# Nanobody mutations against a Nitrospira DUF2489 protein

The binder covers a mostly helical surface of a DUF2489 domain-containing protein from Nitrospira, where acidic side chains lie among nonpolar ones. All structures and binding outcomes here are computed from models, not measured.

Target sequence: MSLPDIIKARKLAELRTVATAMIEDRMHLVEGTRKINRLRFEIDEPGHEVFNAIIAFEDDTEAFPIGKLRAEYEPNHLKRLDDKMNKLIDDCKPDILAACQEILRTFPKGGEV

Starting nanobody: QVQLVETGGGLVQTGGSLRLSCKASGRNIRLLAMGWFRQAPGKERDFVAKIGWSGRITTYADSVKGRFTISRDNASNMVYLLMNNLKPEDTAVYYCAARSFSRSGGTGPEGFDYWGQGTQVTVSS

In silico complex, binder last:
Amino acid sequence: MSLPDIIKARKLAELRTVATAMIEDRMHLVEGTRKINRLRFEIDEPGHEVFNAIIAFEDDTEAFPIGKLRAEYEPNHLKRLDDKMNKLIDDCKPDILAACQEILRTFPKGGEV
Amino acid sequence: QVQLVETGGGLVQTGGSLRLSCKASGRNIRLLAMGWFRQAPGKERDFVAKIGWSGRITTYADSVKGRFTISRDNASNMVYLLMNNLKPEDTAVYYCAARSFSRSGGTGPEGFDYWGQGTQVTVSS
């Protein structure tokens, strides 16, 4: 197997891991969406329809701080951002989780056909 | 595969109001970011407003902030632009637009692949 094939296989495994973690509520939906939005390019499938809901959600959530960046925000401002983000997550969660299920179906373990 | 049809344009006096409507049809239309642009004669298409798929995230051109409101109803696949306190400089053909999933974000016309035929808005003094 060529080095490009090995790298793509690792990224496909990462994609499945992230999608599964989101479904199992072990990863924040905005965090997971940003990872999948990066991964779709790394597996050379950036335009695959399975990513449509992920792309739409990332576009709506790109301004919300997650992770270490949150420490740079004033606490009351961060709370207002969190309130807005959580309402958006509640509205979009069914579509995002359905997309994660379709990702797992579209890119199954083993990578054949 | 996305079709957009604008309605609601017309002639209105300065200070008046209009509501533009855009009926969207096609595949995955609910997930698309939607926008309004306008074009006066001899000018480029200018961004007016954008709304994300959830309806919660909106962006406005500075020239229309506080006067125009974009909204959407995903149950009916409609996008609206409520235009209050209209001015003669708002005179233009208004276009509904939808982003494709293959485009980068932003507010430029290059970020939108699907366009309606436009509806004329004329604001008289």

Numbering is sequential along each chain, not by an antibody scheme. Residues belong to the binder unless marked as the target's. Each variant is compared with the parent sequence, the best design so far.

## L31F

In CDR1, L31 rests against target N52 and A53. Is L31F harmful or helpful to the complex?

Helpful, by prediction, so it enters the parent sequence. F31 keeps both contacts and reaches target D95, while N28 gains a hydrogen bond to target E49. The larger ring probably fills the space better.

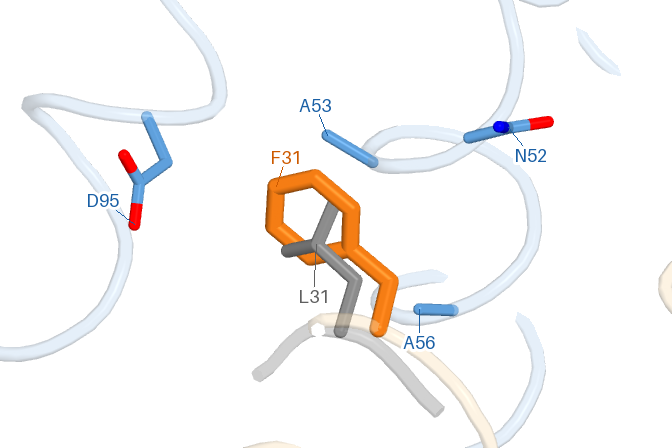
L31F, with the old side chain gray, the new one orange, and target N52, A53, A56 and D95 blue. Each close-up shows one of several predicted models, with close polar atoms joined by dashes; the text goes by what most predictions agree on, which may be fewer bonds.

## F101H

In CDR3, F101 lies against target N52 and I55. Would F101H tighten or loosen the grip?

Neither, the prediction suggests, and F101 stays. Histidine touches only target N52, so the contact with target I55 appears dispensable here.

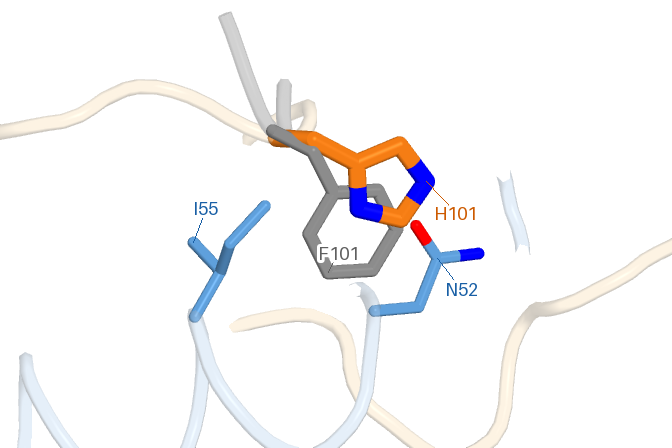
F101H beside target N52 and I55.

## S54G

In CDR2, S54 hydrogen-bonds to target D60. Does the S54G variant bind more tightly than the parent sequence?

No; predicted binding is weaker. The backbone bonds to target D60, but the hydroxyl is gone and N28 loses target E49. Glycine may loosen the loop while offering little in return.

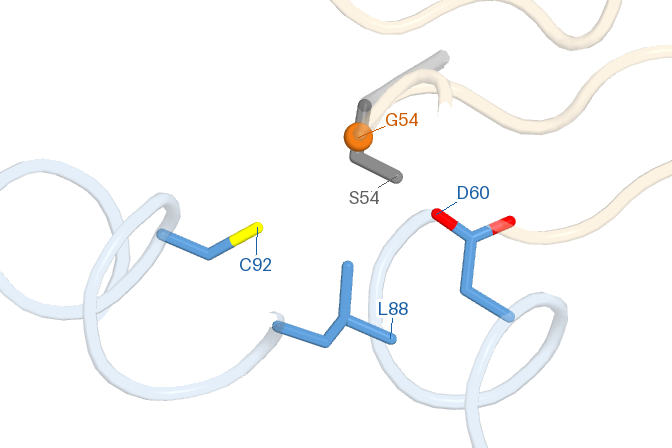
S54G with target D60, L88 and C92.

## S54Y/F101L

S54 bonds to target D60, and F101 touches target N52 and I55. Is binding impaired by S54Y/F101L?

Yes, it is predicted to suffer. Y54 hydrogen-bonds to target D95 and the backbone of target D91, L101 moves to target G47, and R27 and N28 both lose target E49. Those losses may outweigh the gains, but neither mutation can be blamed alone.

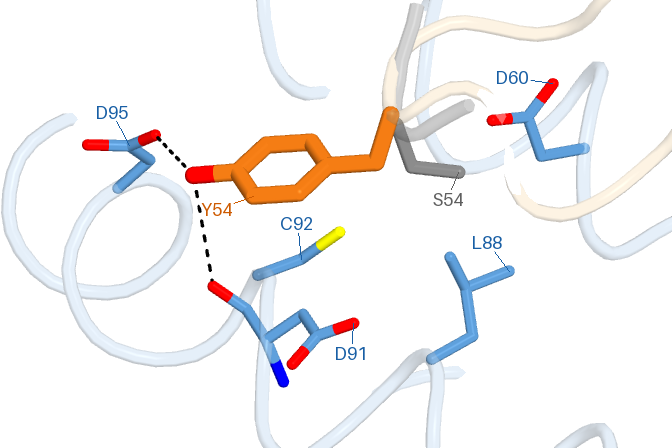
S54Y among target D60, L88, D91, C92 and D95.

## W53L

In CDR2, W53 nestles against target A56, C92 and D95. Does W53L help or harm the complex?

It harms predicted binding greatly, leaving no reliable bound arrangement. Leucine is probably too small to span the surface that tryptophan covers.

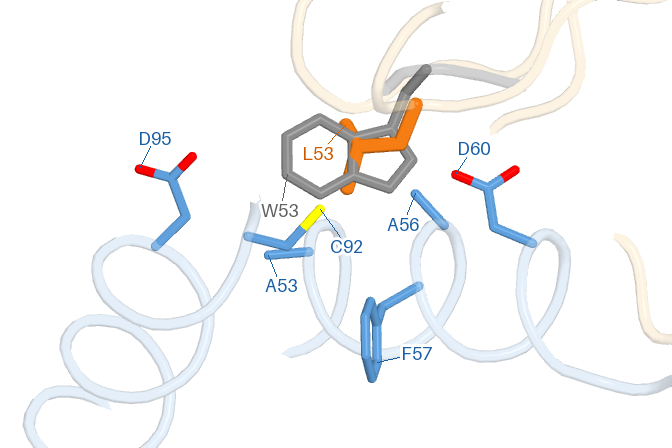
W53L with target A56, F57, C92 and D95.

## R99F

In CDR3, R99 only grazes target D59. Would R99F strengthen or weaken the hold?

Neither, by prediction, and R99 stays. F99 finds no lasting partner, while K50 forms a salt bridge with target D59, perhaps compensating.

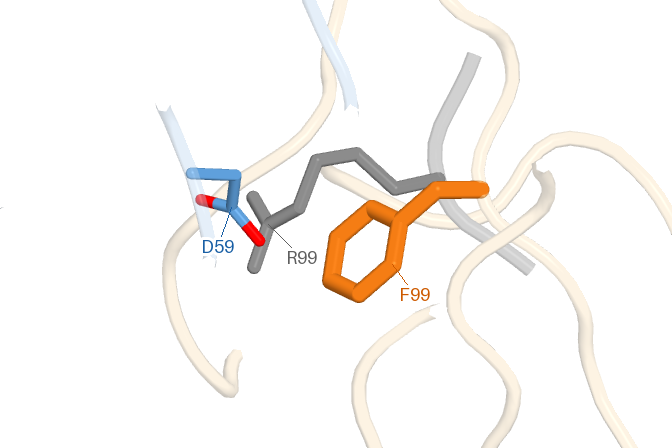
R99F near target D59.

## G52H

In CDR2, G52 sits just within reach of target D60. Does the G52H variant bind more tightly?

No, modelled binding is essentially unchanged, and G52 stays. The binder shifts: H52 and W53 hydrogen-bond to target D60, and R103 pairs with target D59 and E62. Losing the bonds to target E49, and that of S54 to target D60, may cancel these gains.

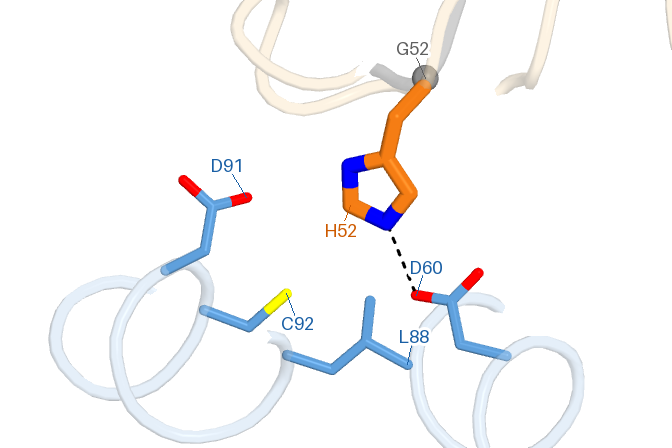
G52H, with the old binder laid onto the new pose, near target D60, L88, D91 and C92.

## G52M

G52, which has no side chain, still just brushes target D60. Is binding impaired by G52M?

Yes, in the prediction. M52 presses against target D59 and D60, plausibly crowding carboxylates to which it cannot donate a hydrogen bond as histidine can.

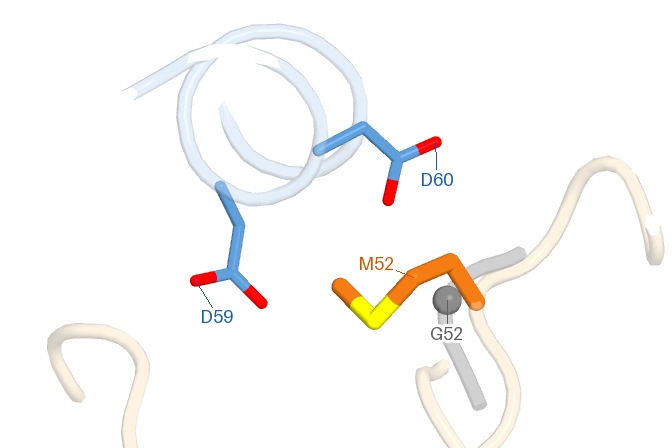
G52M beside target D59 and D60.

## N28D/W53L

N28, in CDR1, bonds to target E49, while W53 covers target A56, C92 and D95. Is N28D/W53L harmful or helpful?

Very harmful, by prediction, with no dependable placement of the binder. W53L did the same alone, so the effect of N28D remains unknown.

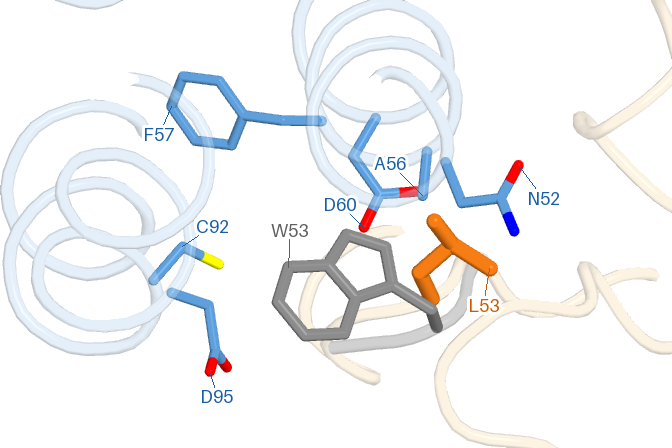
W53L, with the variant laid onto the earlier pose, near target A56, F57, C92 and D95.

## S54R

S54 offers its hydroxyl to target D60. Would S54R tighten or loosen the grip?

Tighten it, the prediction says, and S54R joins L31F in the parent sequence. R54 touches target C92 and forms salt bridges with target D91 and D95, so its length and positive charge seem to suit this acidic patch. W53 now bonds to target D60 and K50 pairs with target D59, although N28 loses target E49 and F31 loses target D95.

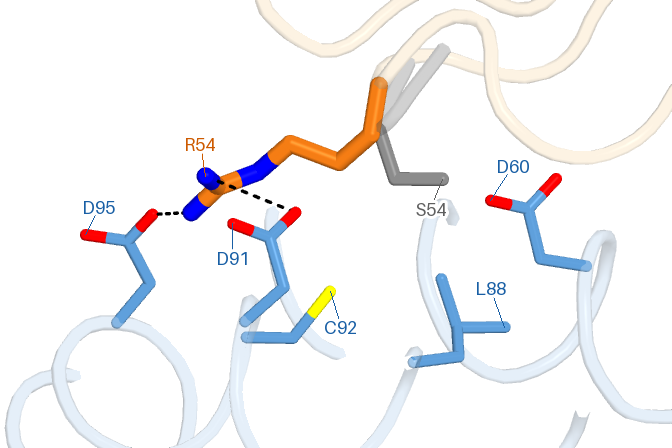
S54R among target D60, L88, D91, C92 and D95.

## L32G/R54S

L32, in CDR1, has no stable target contact, whereas R54 bridges target D91 and D95. Does the L32G/R54S variant bind more tightly?

No; predicted binding is far weaker, and no convincing complex emerges. Serine cannot form those salt bridges, yet the earlier parent sequence docked with S54. L32G therefore probably contributes, perhaps by removing support for the loop.

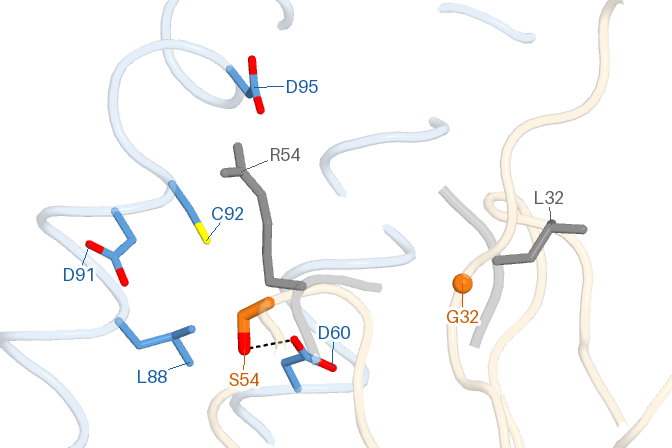
L32G/R54S with target D60, L88, D91, C92 and D95.

## R56L/F101L

R56, in CDR2, lies on target L88 and pairs with target D91. F101 now touches target I55 and bonds through its backbone to target R40. Is binding impaired by R56L/F101L?

Not at all; predicted binding is enhanced, and both mutations enter the parent sequence. L56 contacts target L88 and D91 without the salt bridge, L101 meets target N52 and I55, and F31 gains target A56. Nonpolar fit may improve, though neither mutation can be credited alone.

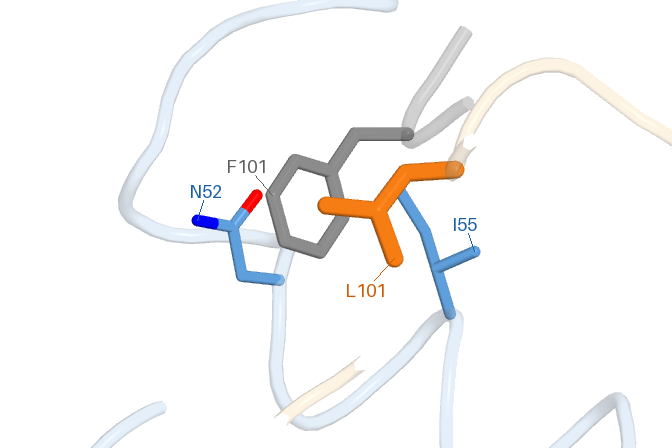
F101L beside target N52 and I55.

## R27W/F31E

In CDR1, R27 pairs with target E49, and F31 covers target N52, A53 and A56. Is R27W/F31E harmful or helpful?

Severely harmful in the model. W27 has no lasting contact, and E31 merely skims target N52 and A56. A lost salt bridge, poorer packing and added negative charge near an acidic surface could all contribute.

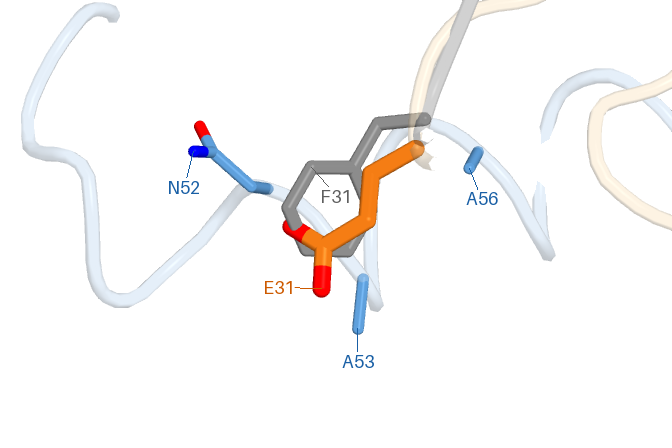
F31E with target N52, A53 and A56.

## G52T

G52 remains in marginal contact with target D60. Would G52T tighten or loosen the grip?

Loosen it greatly, by prediction. T52 presses on target D60, and its branched side chain may fit poorly here, though the contacts alone do not explain so large a loss.

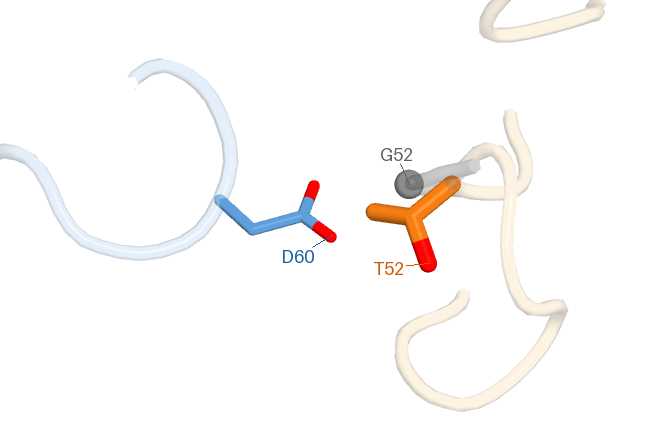
G52T beside target D60.

## R54P

R54 lies along target L88 and C92 and pairs with target D91 and D95. Does the R54P variant bind more tightly?

No; computed binding is much weaker. Proline keeps the nonpolar contacts but loses the salt bridges, a likely cause, and may also strain the loop.

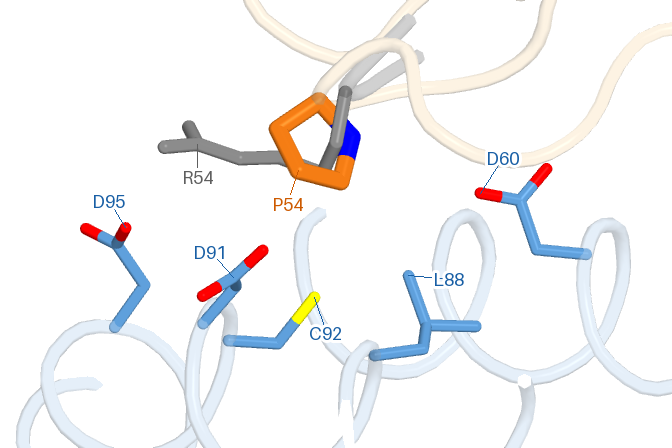
R54P among target D60, L88, D91, C92 and D95.

## G111A

G111, in CDR3, has no consistent target partner. Is binding impaired by G111A?

No, it is predicted to be preserved, presumably because alanine also stays off the interface. The parent sequence keeps G111.

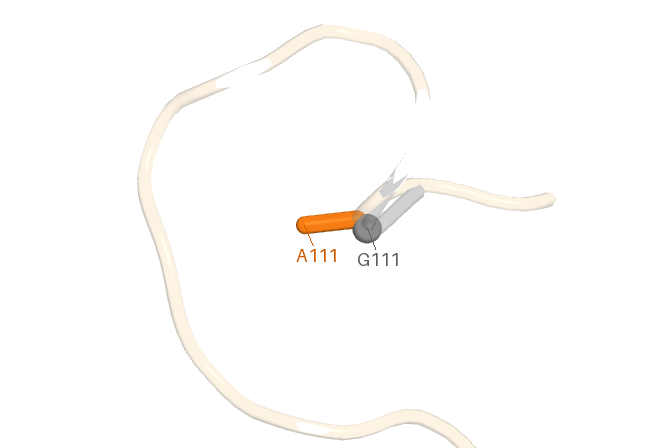
G111A, with no target residue close enough to draw.

## R27K/I57L

R27 pairs with target E49, while I57, in CDR2, touches target D60, F64 and L88. Is R27K/I57L harmful or helpful?

Neither; it is roughly neutral in the model and is not kept. K27 preserves the salt bridge, and L57 meets target D60 and K84. Conserving charge and nonpolar character appears sufficient.

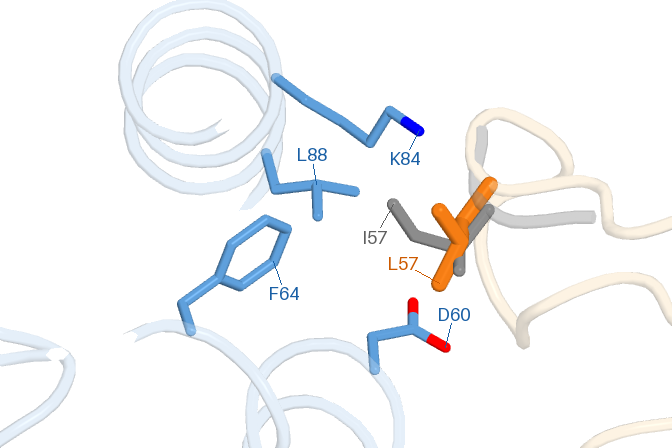
I57L with target D60, F64, K84 and L88.

## R99Y/S104F

In CDR3, R99 now forms a salt bridge with target D59, while S104 has no regular partner. Would R99Y/S104F tighten or loosen the grip?

Neither is expected, and the parent sequence stands. Y99 rests on target D59 and F104 reaches target F41. The lost salt bridge and reduced packing by F31 and L101 may offset this.

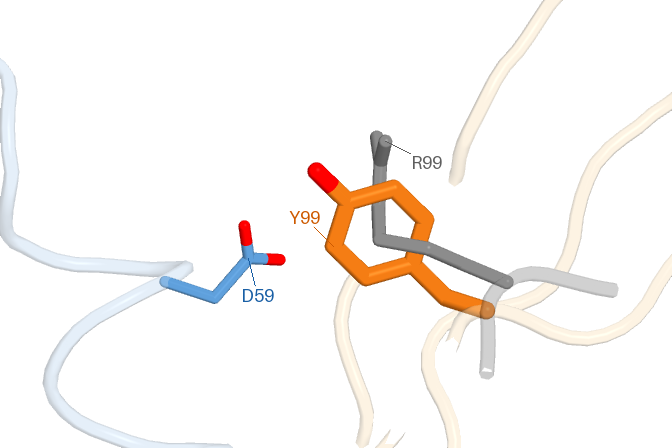
R99Y near target D59.

## T107Y

T107, in CDR3, makes no persistent target contact. Does the T107Y variant bind more tightly?

No, predicted binding is essentially unchanged, probably because tyrosine finds no partner either. T107 stays.

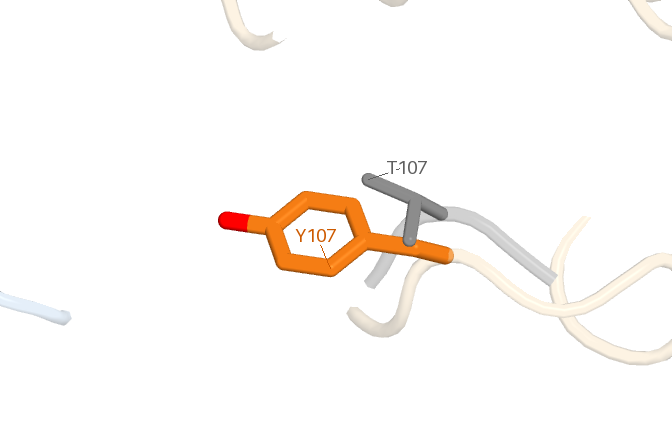
T107Y, with no target residue near enough to show.

## L31F/S54R/R56L/F101L

This combination is the best design overall, with a confidently modelled interface and far better predicted binding than the start.

Final sequence: QVQLVETGGGLVQTGGSLRLSCKASGRNIRFLAMGWFRQAPGKERDFVAKIGWRGLITTYADSVKGRFTISRDNASNMVYLLMNNLKPEDTAVYYCAARSLSRSGGTGPEGFDYWGQGTQVTVSS

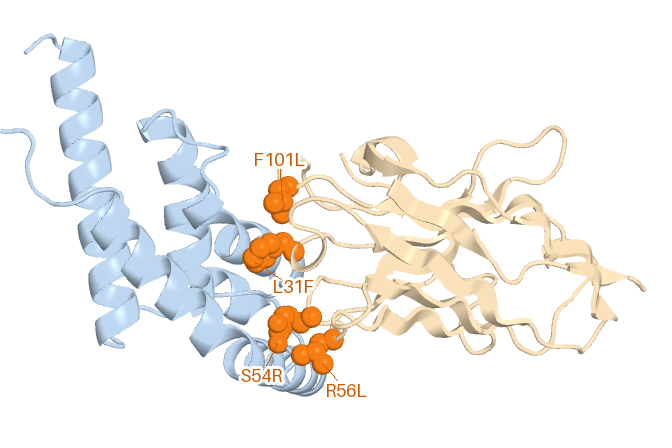
The final complex, with the target pale blue, the binder pale orange and the L31F/S54R/R56L/F101L side chains as orange spheres.

## What this target wants

The predictions favor nonpolar packing bordered by positive charge. Position 53 wants a broad ring, with tryptophan covering target A53, A56, F57 and C92, and position 31 prefers phenylalanine to leucine. Arginine is the best residue tried at 54, reaching target D91 and D95.

Nonpolar L56 and I57 cover target L88, while L101 meets target I55. Around them, R27, R30 and R99 pair with target E49, D95 and D59, respectively, although lysine appears acceptable at 27 and position 99 tolerates aromatic rings.

The predictions argue against shrinking W53, putting glycine or proline at 54, or placing methionine or threonine at 52. They also disfavor R27W/F31E and suggest keeping L32, even though it makes no lasting contact with the target.